# Designing a minibinder for a Purpureocillium dirigent protein

The target is a dirigent protein from Purpureocillium.

Target sequence: MHLLLCLATVAGALSTRIAGEGVYRQPEAKSALTAKVEIGGAPANATTFDGVTSVIPIRGGVVGGSFFQGNLVANLSSSAERVLPGSNGGKTEVETRWVLEDGKGQRILANMHGMTTYANEALHGFGVARLMTDVDQYSWVSWETFSVEWTGEYYTGTAEFEVFSLASGGRRDGKPIKALLPPPGKAQ

Starting minibinder: MYQIIVIVPQKNGGILHAPFGYDDKEEFEEAKKESLEEAKRLEKKHNITVKVKFYDEYGKEIEA

Backbone model:
Amino acid sequence: MHLLLCLATVAGALSTRIAGEGVYRQPEAKSALTAKVEIGGAPANATTFDGVTSVIPIRGGVVGGSFFQGNLVANLSSSAERVLPGSNGGKTEVETRWVLEDGKGQRILANMHGMTTYANEALHGFGVARLMTDVDQYSWVSWETFSVEWTGEYYTGTAEFEVFSLASGGRRDGKPIKALLPPPGKAQ
Amino acid sequence: MYQIIVIVPQKNGGILHAPFGYDDKEEFEEAKKESLEEAKRLEKKHNITVKVKFYDEYGKEIEA
Repeated sequence: MHLLLCLATVAGALSTRIAGEGVYRQPEAKSALTAKVEIGGAPANATTFDGVTSVIPIRGGVVGGSFFQGNLVANLSSSAERVLPGSNGGKTEVETRWVLEDGKGQRILANMHGMTTYANEALHGFGVARLMTDVDQYSWVSWETFSVEWTGEYYTGTAEFEVFSLASGGRRDGKPIKALLPPPGKAQ
Repeated sequence: MYQIIVIVPQKNGGILHAPFGYDDKEEFEEAKKESLEEAKRLEKKHNITVKVKFYDEYGKEIEA
């Protein structure tokens, strides 16, 4: 009886959140889009007081995912990047603006912002993506928050991107996230 | 800040610029040596010509 009470008490205490712990469980990231992007000719560079800024031309790319198949529109798609002060290495801030187009000429605009690291004759980065469209079948993307990851190698001429939709893992303390609950009067 | 840009002709006919930044001149001077060695490795590995550009703390292009 004492041992069972001790175990129940310990289990109750272990369910209590300890100060200094994280608030949220790790978010889920679901693959939404992948892209294989072809880099174009020489970047356009501008030298300013805080370094060299580059605009990277894109020759095109193939985009695929569970809800979309299409291409980058080369003449409307580019990336800009600049080296970050204090990095002492190949760390850049990147701003990417792409136009994605399906086989019917329907378009999604993609804005991405993040950081790239250059090392070992390769590159890798993470960012945040916003997808925007008025095409009905894709309109849900306009209300989602996305992350994005990319890699490339110096020689290959291509870079690979993957866009992930984010979903809450919930609170560690077990309290519901009220904004994710159904509206009052809809119990489903 | 000082910068180095390694310029790599790519297999598909594109051109990659790999940019690097350094606040400390001594780190920049070491990085210049390393970038030139990296360029030679890329040239031998892929049979290409790799250019390396250097920039001083004011963003002005300088010689190796």

All structures and effects on binding described here are inferred by computation, not observed in experiments.

## K11W

The binder's Lys11 sits in a loop, where it lies against the target's Tyr155 and Thr156 and makes a backbone-to-backbone hydrogen bond with Tyr155. With tryptophan here, predicted affinity is about the same, and the starting design stays the best so far.

Trp11 keeps these contacts and adds a hydrogen bond to the backbone of Thr156. Lysine's charge appears dispensable, perhaps because the backbone bond and a sizeable side chain do most of the work.

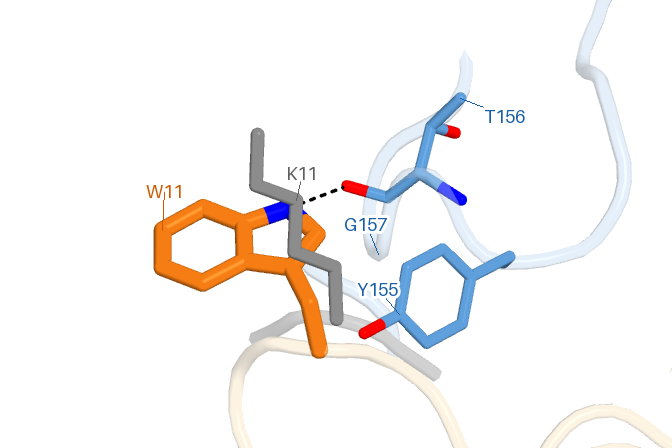
K11W near the target's Tyr155, Thr156 and Gly157, with the old side chain in gray, the new one in orange and target residues in blue. The close-ups each come from a single predicted structure, whose polar contacts are dashed; the description keeps to bonds found in a majority of the models.

## Q3N and E43D

Gln3, on the binder's first strand, touches the target's Gly51 and Val52 and hydrogen-bonds to the Val52 backbone. The binder's Glu43, in the helix, has no lasting contact with the target. Shortening both side chains makes the modelled interaction much weaker.

Asn3 still touches both residues but loses the hydrogen bond, while Asp43 stays out of contact. The shorter amide may not reach far enough, though the two substitutions cannot be judged separately.

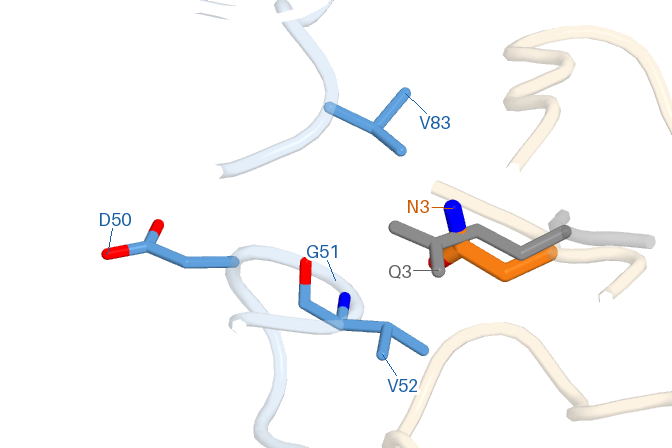
Q3N with the target's Asp50, Gly51, Val52 and Val83.

## L42A

Leu42, in the binder's helix, rests against the target's Glu121. Trimming it to alanine is predicted to diminish binding.

Ala42 only grazes the target's Glu121 and Tyr155, and farther away the binder's Gln3 loses its hydrogen bond. Leucine's bulk probably fills space between helix and target that a methyl group cannot.

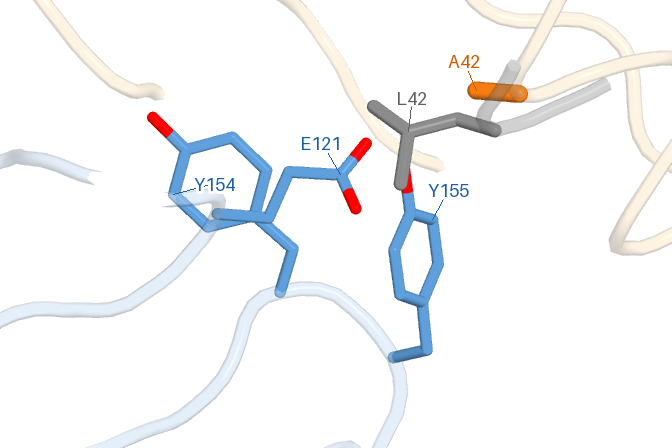
L42A with the target's Glu121, Tyr154 and Tyr155.

## D24S

The binder's Asp24 lies in a loop and just brushes the target's Asn88. Predicted affinity falls when it becomes serine.

Ser24 makes no consistent target contact, and the binder's distant Lys11 loses its side-chain contacts with the target's Tyr155 and Thr156. Aspartate might help shape the loop, but the local contacts do not explain the result.

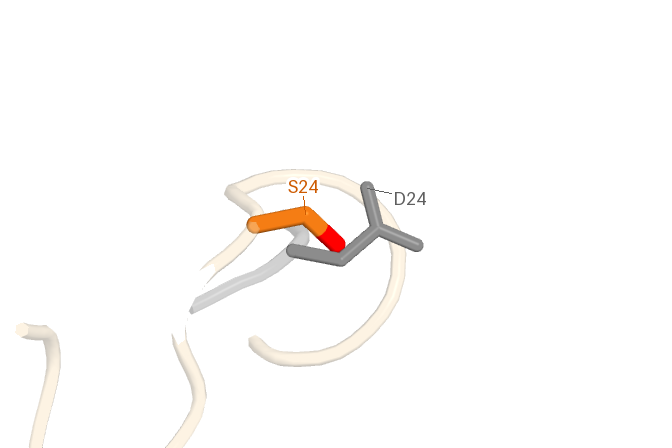
D24S, with no target residue close enough to be drawn.

## Q3Y and G14E

This design replaces the binder's Gln3, which hydrogen-bonds to the target's Val52, with tyrosine. It also puts glutamate at Gly14, a second-strand residue that skims the target's Ile39, Gly40 and Arg59. The result is a large predicted loss.

The binder cannot be placed reliably on the target, so there are no new contacts to interpret. Tyrosine may be a poor stand-in for the amide, or a side chain at position 14 may crowd the interface.

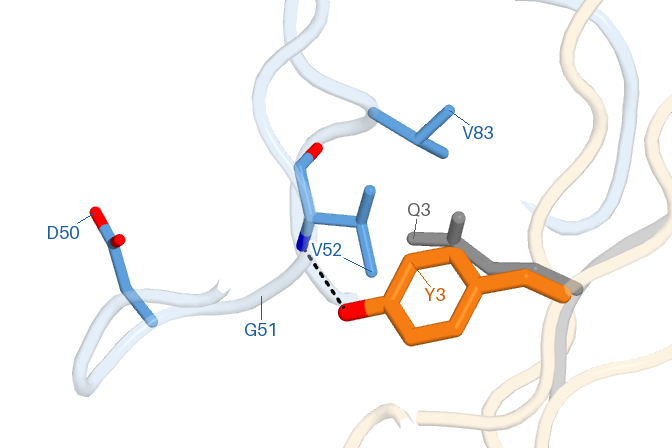
Q3Y with the target's Asp50, Gly51, Val52 and Val83.

## G59A

Gly59, in a loop near the binder's C-terminus, makes only glancing contact with the target's Thr47. Alanine is predicted to boost binding, and this becomes the best design so far.

The new methyl group settles against Thr47. Elsewhere, the binder's Gln10 gains hydrogen bonds to the backbone of the target's Thr156 and Gly157, and its Leu42 reaches the target's Tyr154. Having a side chain here likely supplies missing contact and may also steady the loop.

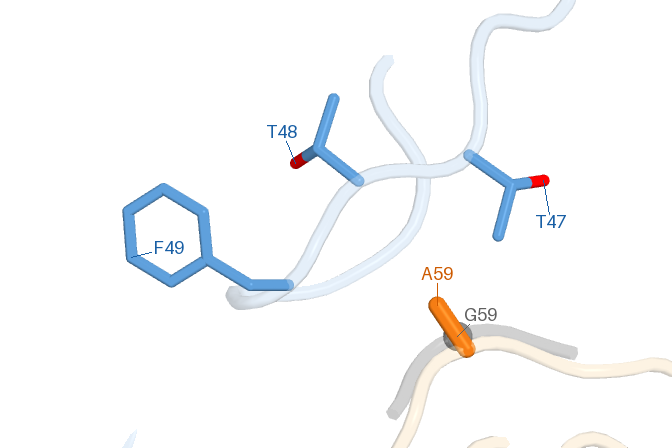
G59A with the target's Thr47, Thr48 and Phe49.

## I15V

With G59A carried forward, the next substitution is at Ile15 on the binder's second strand, which touches the target's Ala42 and shares a backbone hydrogen bond with its Gly40. With valine, the modelled interaction gets weaker.

Val15 still meets Ala42, but the Gly40 bond disappears, as do the bonds the binder's Gln10 had just gained. Isoleucine's particular shape may help seat the strand against this target loop.

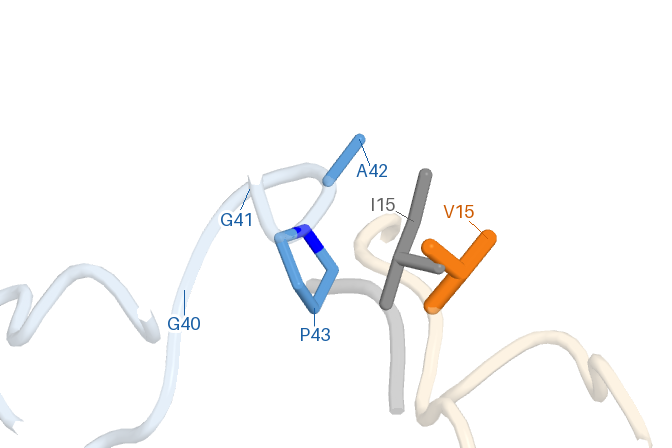
I15V with the target's Gly40, Gly41, Ala42 and Pro43.

## Q10K and G21V

The binder's Gln10 hydrogen-bonds to the backbone of the target's Tyr155, Thr156 and Gly157. Its Gly21, on the second strand, bonds backbone to backbone with the target's Asn88 and Gly89. Changing them to lysine and valine sends predicted affinity sharply down.

No dependable bound arrangement emerges. Lysine cannot both donate and accept side-chain hydrogen bonds as glutamine does, and valine may obstruct a close backbone approach. Either could be responsible.

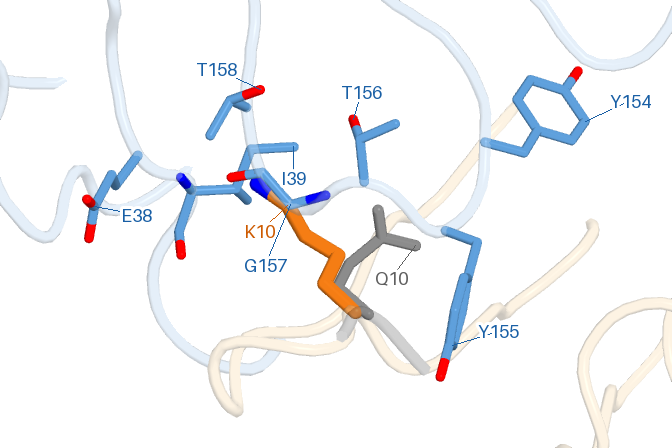
Q10K laid onto the earlier design's pose, with the target's Ile39, Tyr154, Tyr155, Thr156 and Gly157.

## Y22F

Tyr22, on the binder's second strand, lies against the target's Asn88 and Gly89. Phenylalanine, which lacks only the hydroxyl group, brings a predicted loss.

Phe22 keeps just a faint contact with Asn88. A ring alone is apparently not enough, and the hydroxyl may help position it, although no hydrogen bond from that group to the target is seen.

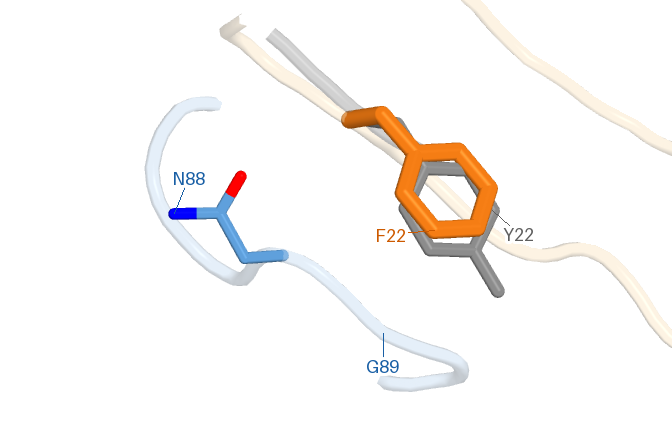
Y22F with the target's Asn88 and Gly89.

## A59K

The binder's Ala59 rests on the target's Thr47. Extending it to lysine leaves predicted binding essentially unchanged, so alanine stays.

Lys59 keeps the Thr47 contact and hydrogen-bonds to the backbone of the target's Thr48, while the binder's Gln10 loses its bonds to the target's Thr156 and Gly157. The position seems to benefit from a side chain, with little return on extra length.

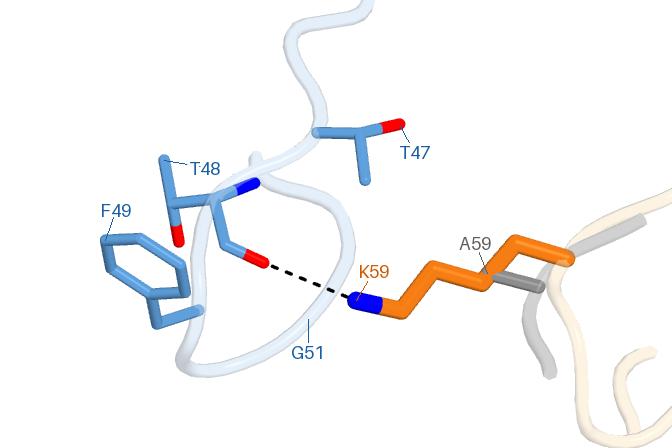
A59K with the target's Thr47, Thr48, Phe49 and Gly51.

## E38M

Glu38, in the binder's helix, presses against the target's Glu121, bringing negative charges close together. Methionine gives a predicted gain, making this the best design so far.

Met38 still touches Glu121 and also reaches the target's Tyr154. The likely benefit is twofold: the repulsion is gone, and a flexible, nonpolar side chain suits the aromatic neighbour.

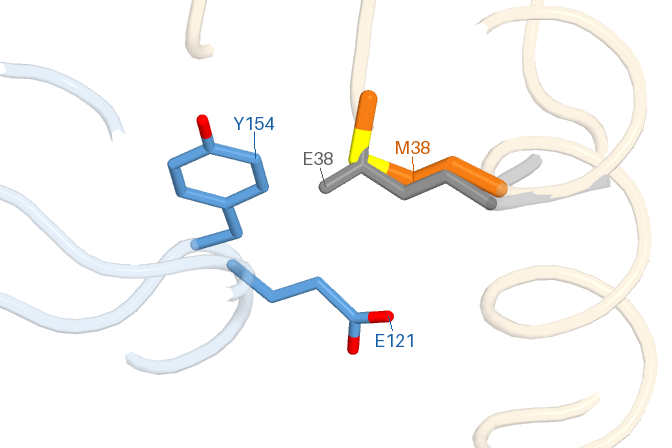
E38M with the target's Glu121 and Tyr154.

## I15F

In the design now carrying G59A and E38M, the binder's Ile15 touches the target's Gly41 and Ala42 and keeps its backbone bond with Gly40. Predicted affinity falls with phenylalanine.

Phe15 preserves that bond and the Ala42 contact but trades Gly41 for the target's Pro43. The binder's Asn12 also loses a hydrogen bond to the backbone of the target's Ile39. Since smaller valine also loses ground, fit probably matters more here than size.

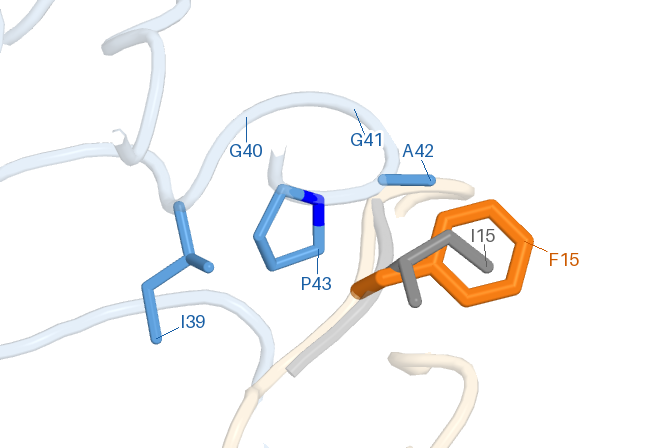
I15F with the target's Ile39, Gly40, Gly41, Ala42 and Pro43.

## A18V and E27L

Ala18, on the binder's second strand, touches the target's Tyr118 and Tyr154, while Glu27, in its helix, touches the target's Asn88. With valine and leucine in their places, the modelled interaction gets stronger, and both are carried forward in the best design so far.

Each new side chain meets the same partners as before. Valine may fill the space by the tyrosines better, and leucine may sit more comfortably against Asn88 than a charged group does. Neither can be credited alone.

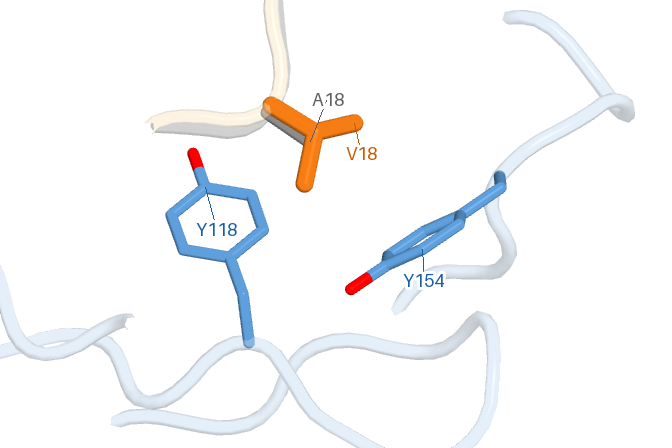
A18V with the target's Tyr118 and Tyr154.

## K45E

Lys45, in the binder's helix, forms a salt bridge with the target's Glu121. Reversing its charge makes little difference to predicted affinity, and lysine is retained.

Glu45 now puts a negative charge near Glu121, so the contacts do not explain this tolerance. The pairing may be exposed enough for water to screen it.

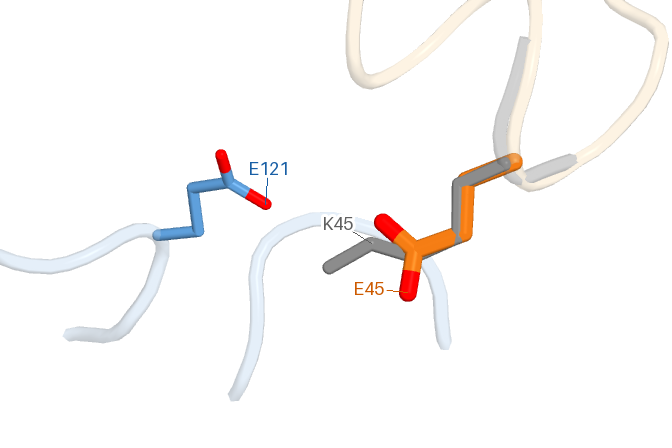
K45E with the target's Glu121.

## K11T

The binder's Lys11 still lies along the target's Tyr155 and Thr156, with its backbone bonded to Tyr155. Threonine here is predicted to diminish binding.

Thr11 retains these contacts, but the neighbouring Gln10 loses touch with the target's Ile39 and its bond to Gly157. Given that tryptophan is tolerated, a short, branched side chain may cover less surface or subtly reshape the loop.

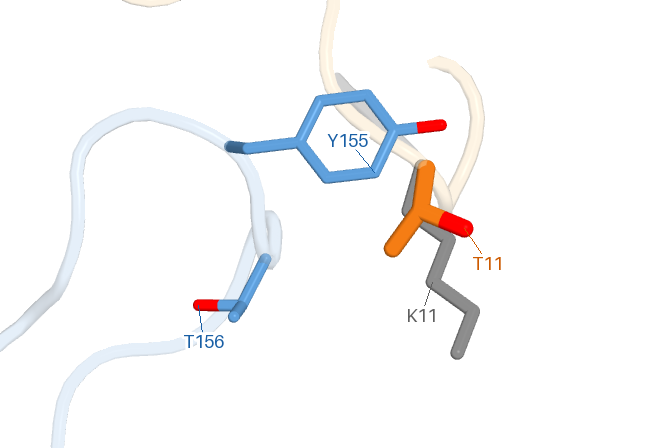
K11T with the target's Tyr155 and Thr156.

## Y22D

This design swaps the binder's Tyr22, still against the target's Asn88 and Gly89, for aspartate. The modelled interaction gets weaker.

Asp22 merely brushes the target's Gly86 and Ser87. The binder's Asp23 loses its hydrogen bonds to Gly86 and Asn88, and its Leu27 leaves Asn88. Together with the phenylalanine result, this suggests that the whole tyrosine, ring and hydroxyl, supports this part of the interface.

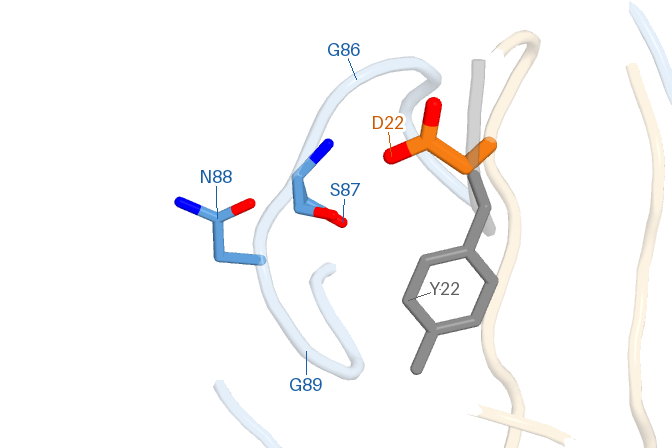
Y22D with the target's Gly86, Ser87, Asn88 and Gly89.

## N12M and Y55F

The binder's Asn12, in a loop, hydrogen-bonds to the backbone of the target's Ile39 and Gly157, while its own backbone bonds to the target's Arg59. Tyr55, on the binder's third strand, touches the target's Val52. Methionine and phenylalanine at these positions produce a predicted loss.

Met12 keeps only the Arg59 bond, which needs no side chain. Phe55 no longer holds contact with Val52, and neither does the binder's Ile5. Losing either the amide or the Val52 contacts could account for the drop.

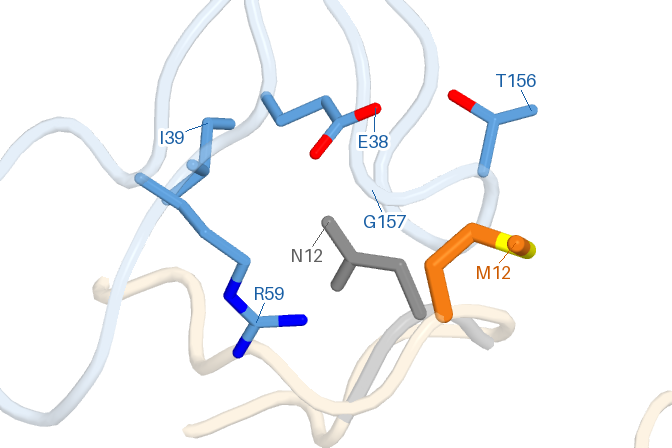
N12M with the target's Glu38, Ile39, Arg59, Thr156 and Gly157.

## V18I

The binder's Val18 sits against the target's Tyr118 and Tyr154. Predicted affinity holds steady with isoleucine, so valine remains.

Ile18 touches the same tyrosines. There seems to be room for the additional carbon, but little to gain from it.

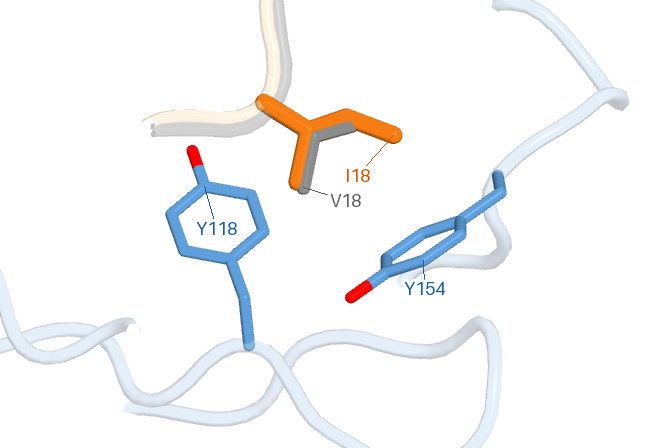
V18I with the target's Tyr118 and Tyr154.

## What this target wants from a binder

The best design overall carries A18V, E27L, E38M and G59A. It is predicted to bind much more strongly than the starting design, with a confidently modelled interface.

Final sequence: MYQIIVIVPQKNGGILHVPFGYDDKELFEEAKKESLEMAKRLEKKHNITVKVKFYDEYAKEIEA

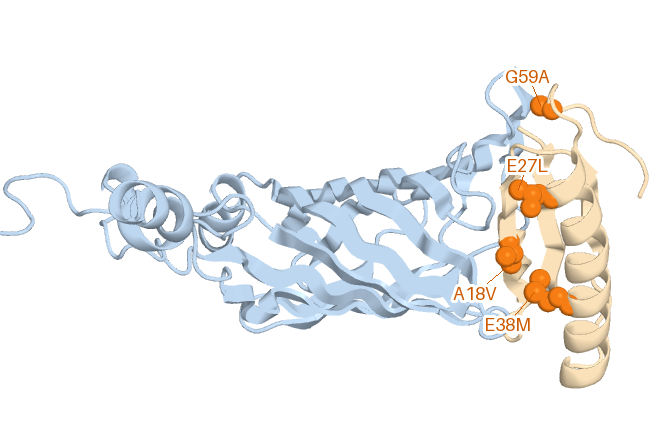
The final complex, with the target in pale blue, the binder in pale orange and the side chains that differ from the start as orange spheres.

The predictions favor a binder that hydrogen-bonds to the backbone of the target's loops. The amides of the binder's Gln10 and Asn12 do this around the target's Ile39 and Tyr154 to Gly157, and Gln3 does it at the target's Val52. The binder's Lys11, Ile15 and Gly21 contribute through their own backbones. Gln3, Gln10, Asn12 and Gly21 are only changed in pairs of substitutions, so the case for keeping each is indirect.

They also favor well-fitted nonpolar side chains on the binder: valine or isoleucine at 18 against the target's Tyr118 and Tyr154, and methionine at 38 and leucine at 42 beside its Glu121 and Tyr154. Leucine at 27, next to the target's Asn88, is supported only alongside A18V. Position 59 prefers alanine or lysine to glycine for meeting the target's Thr47, and position 11 accepts lysine or tryptophan.

The predictions argue against replacing the binder's Ile15 or Tyr22, even with close relatives, and against alanine at 42, threonine at 11 or serine at 24. Near the target's Glu121, the effect of charge depends on position: glutamate is best avoided at the binder's position 38, yet makes little predicted difference at 45.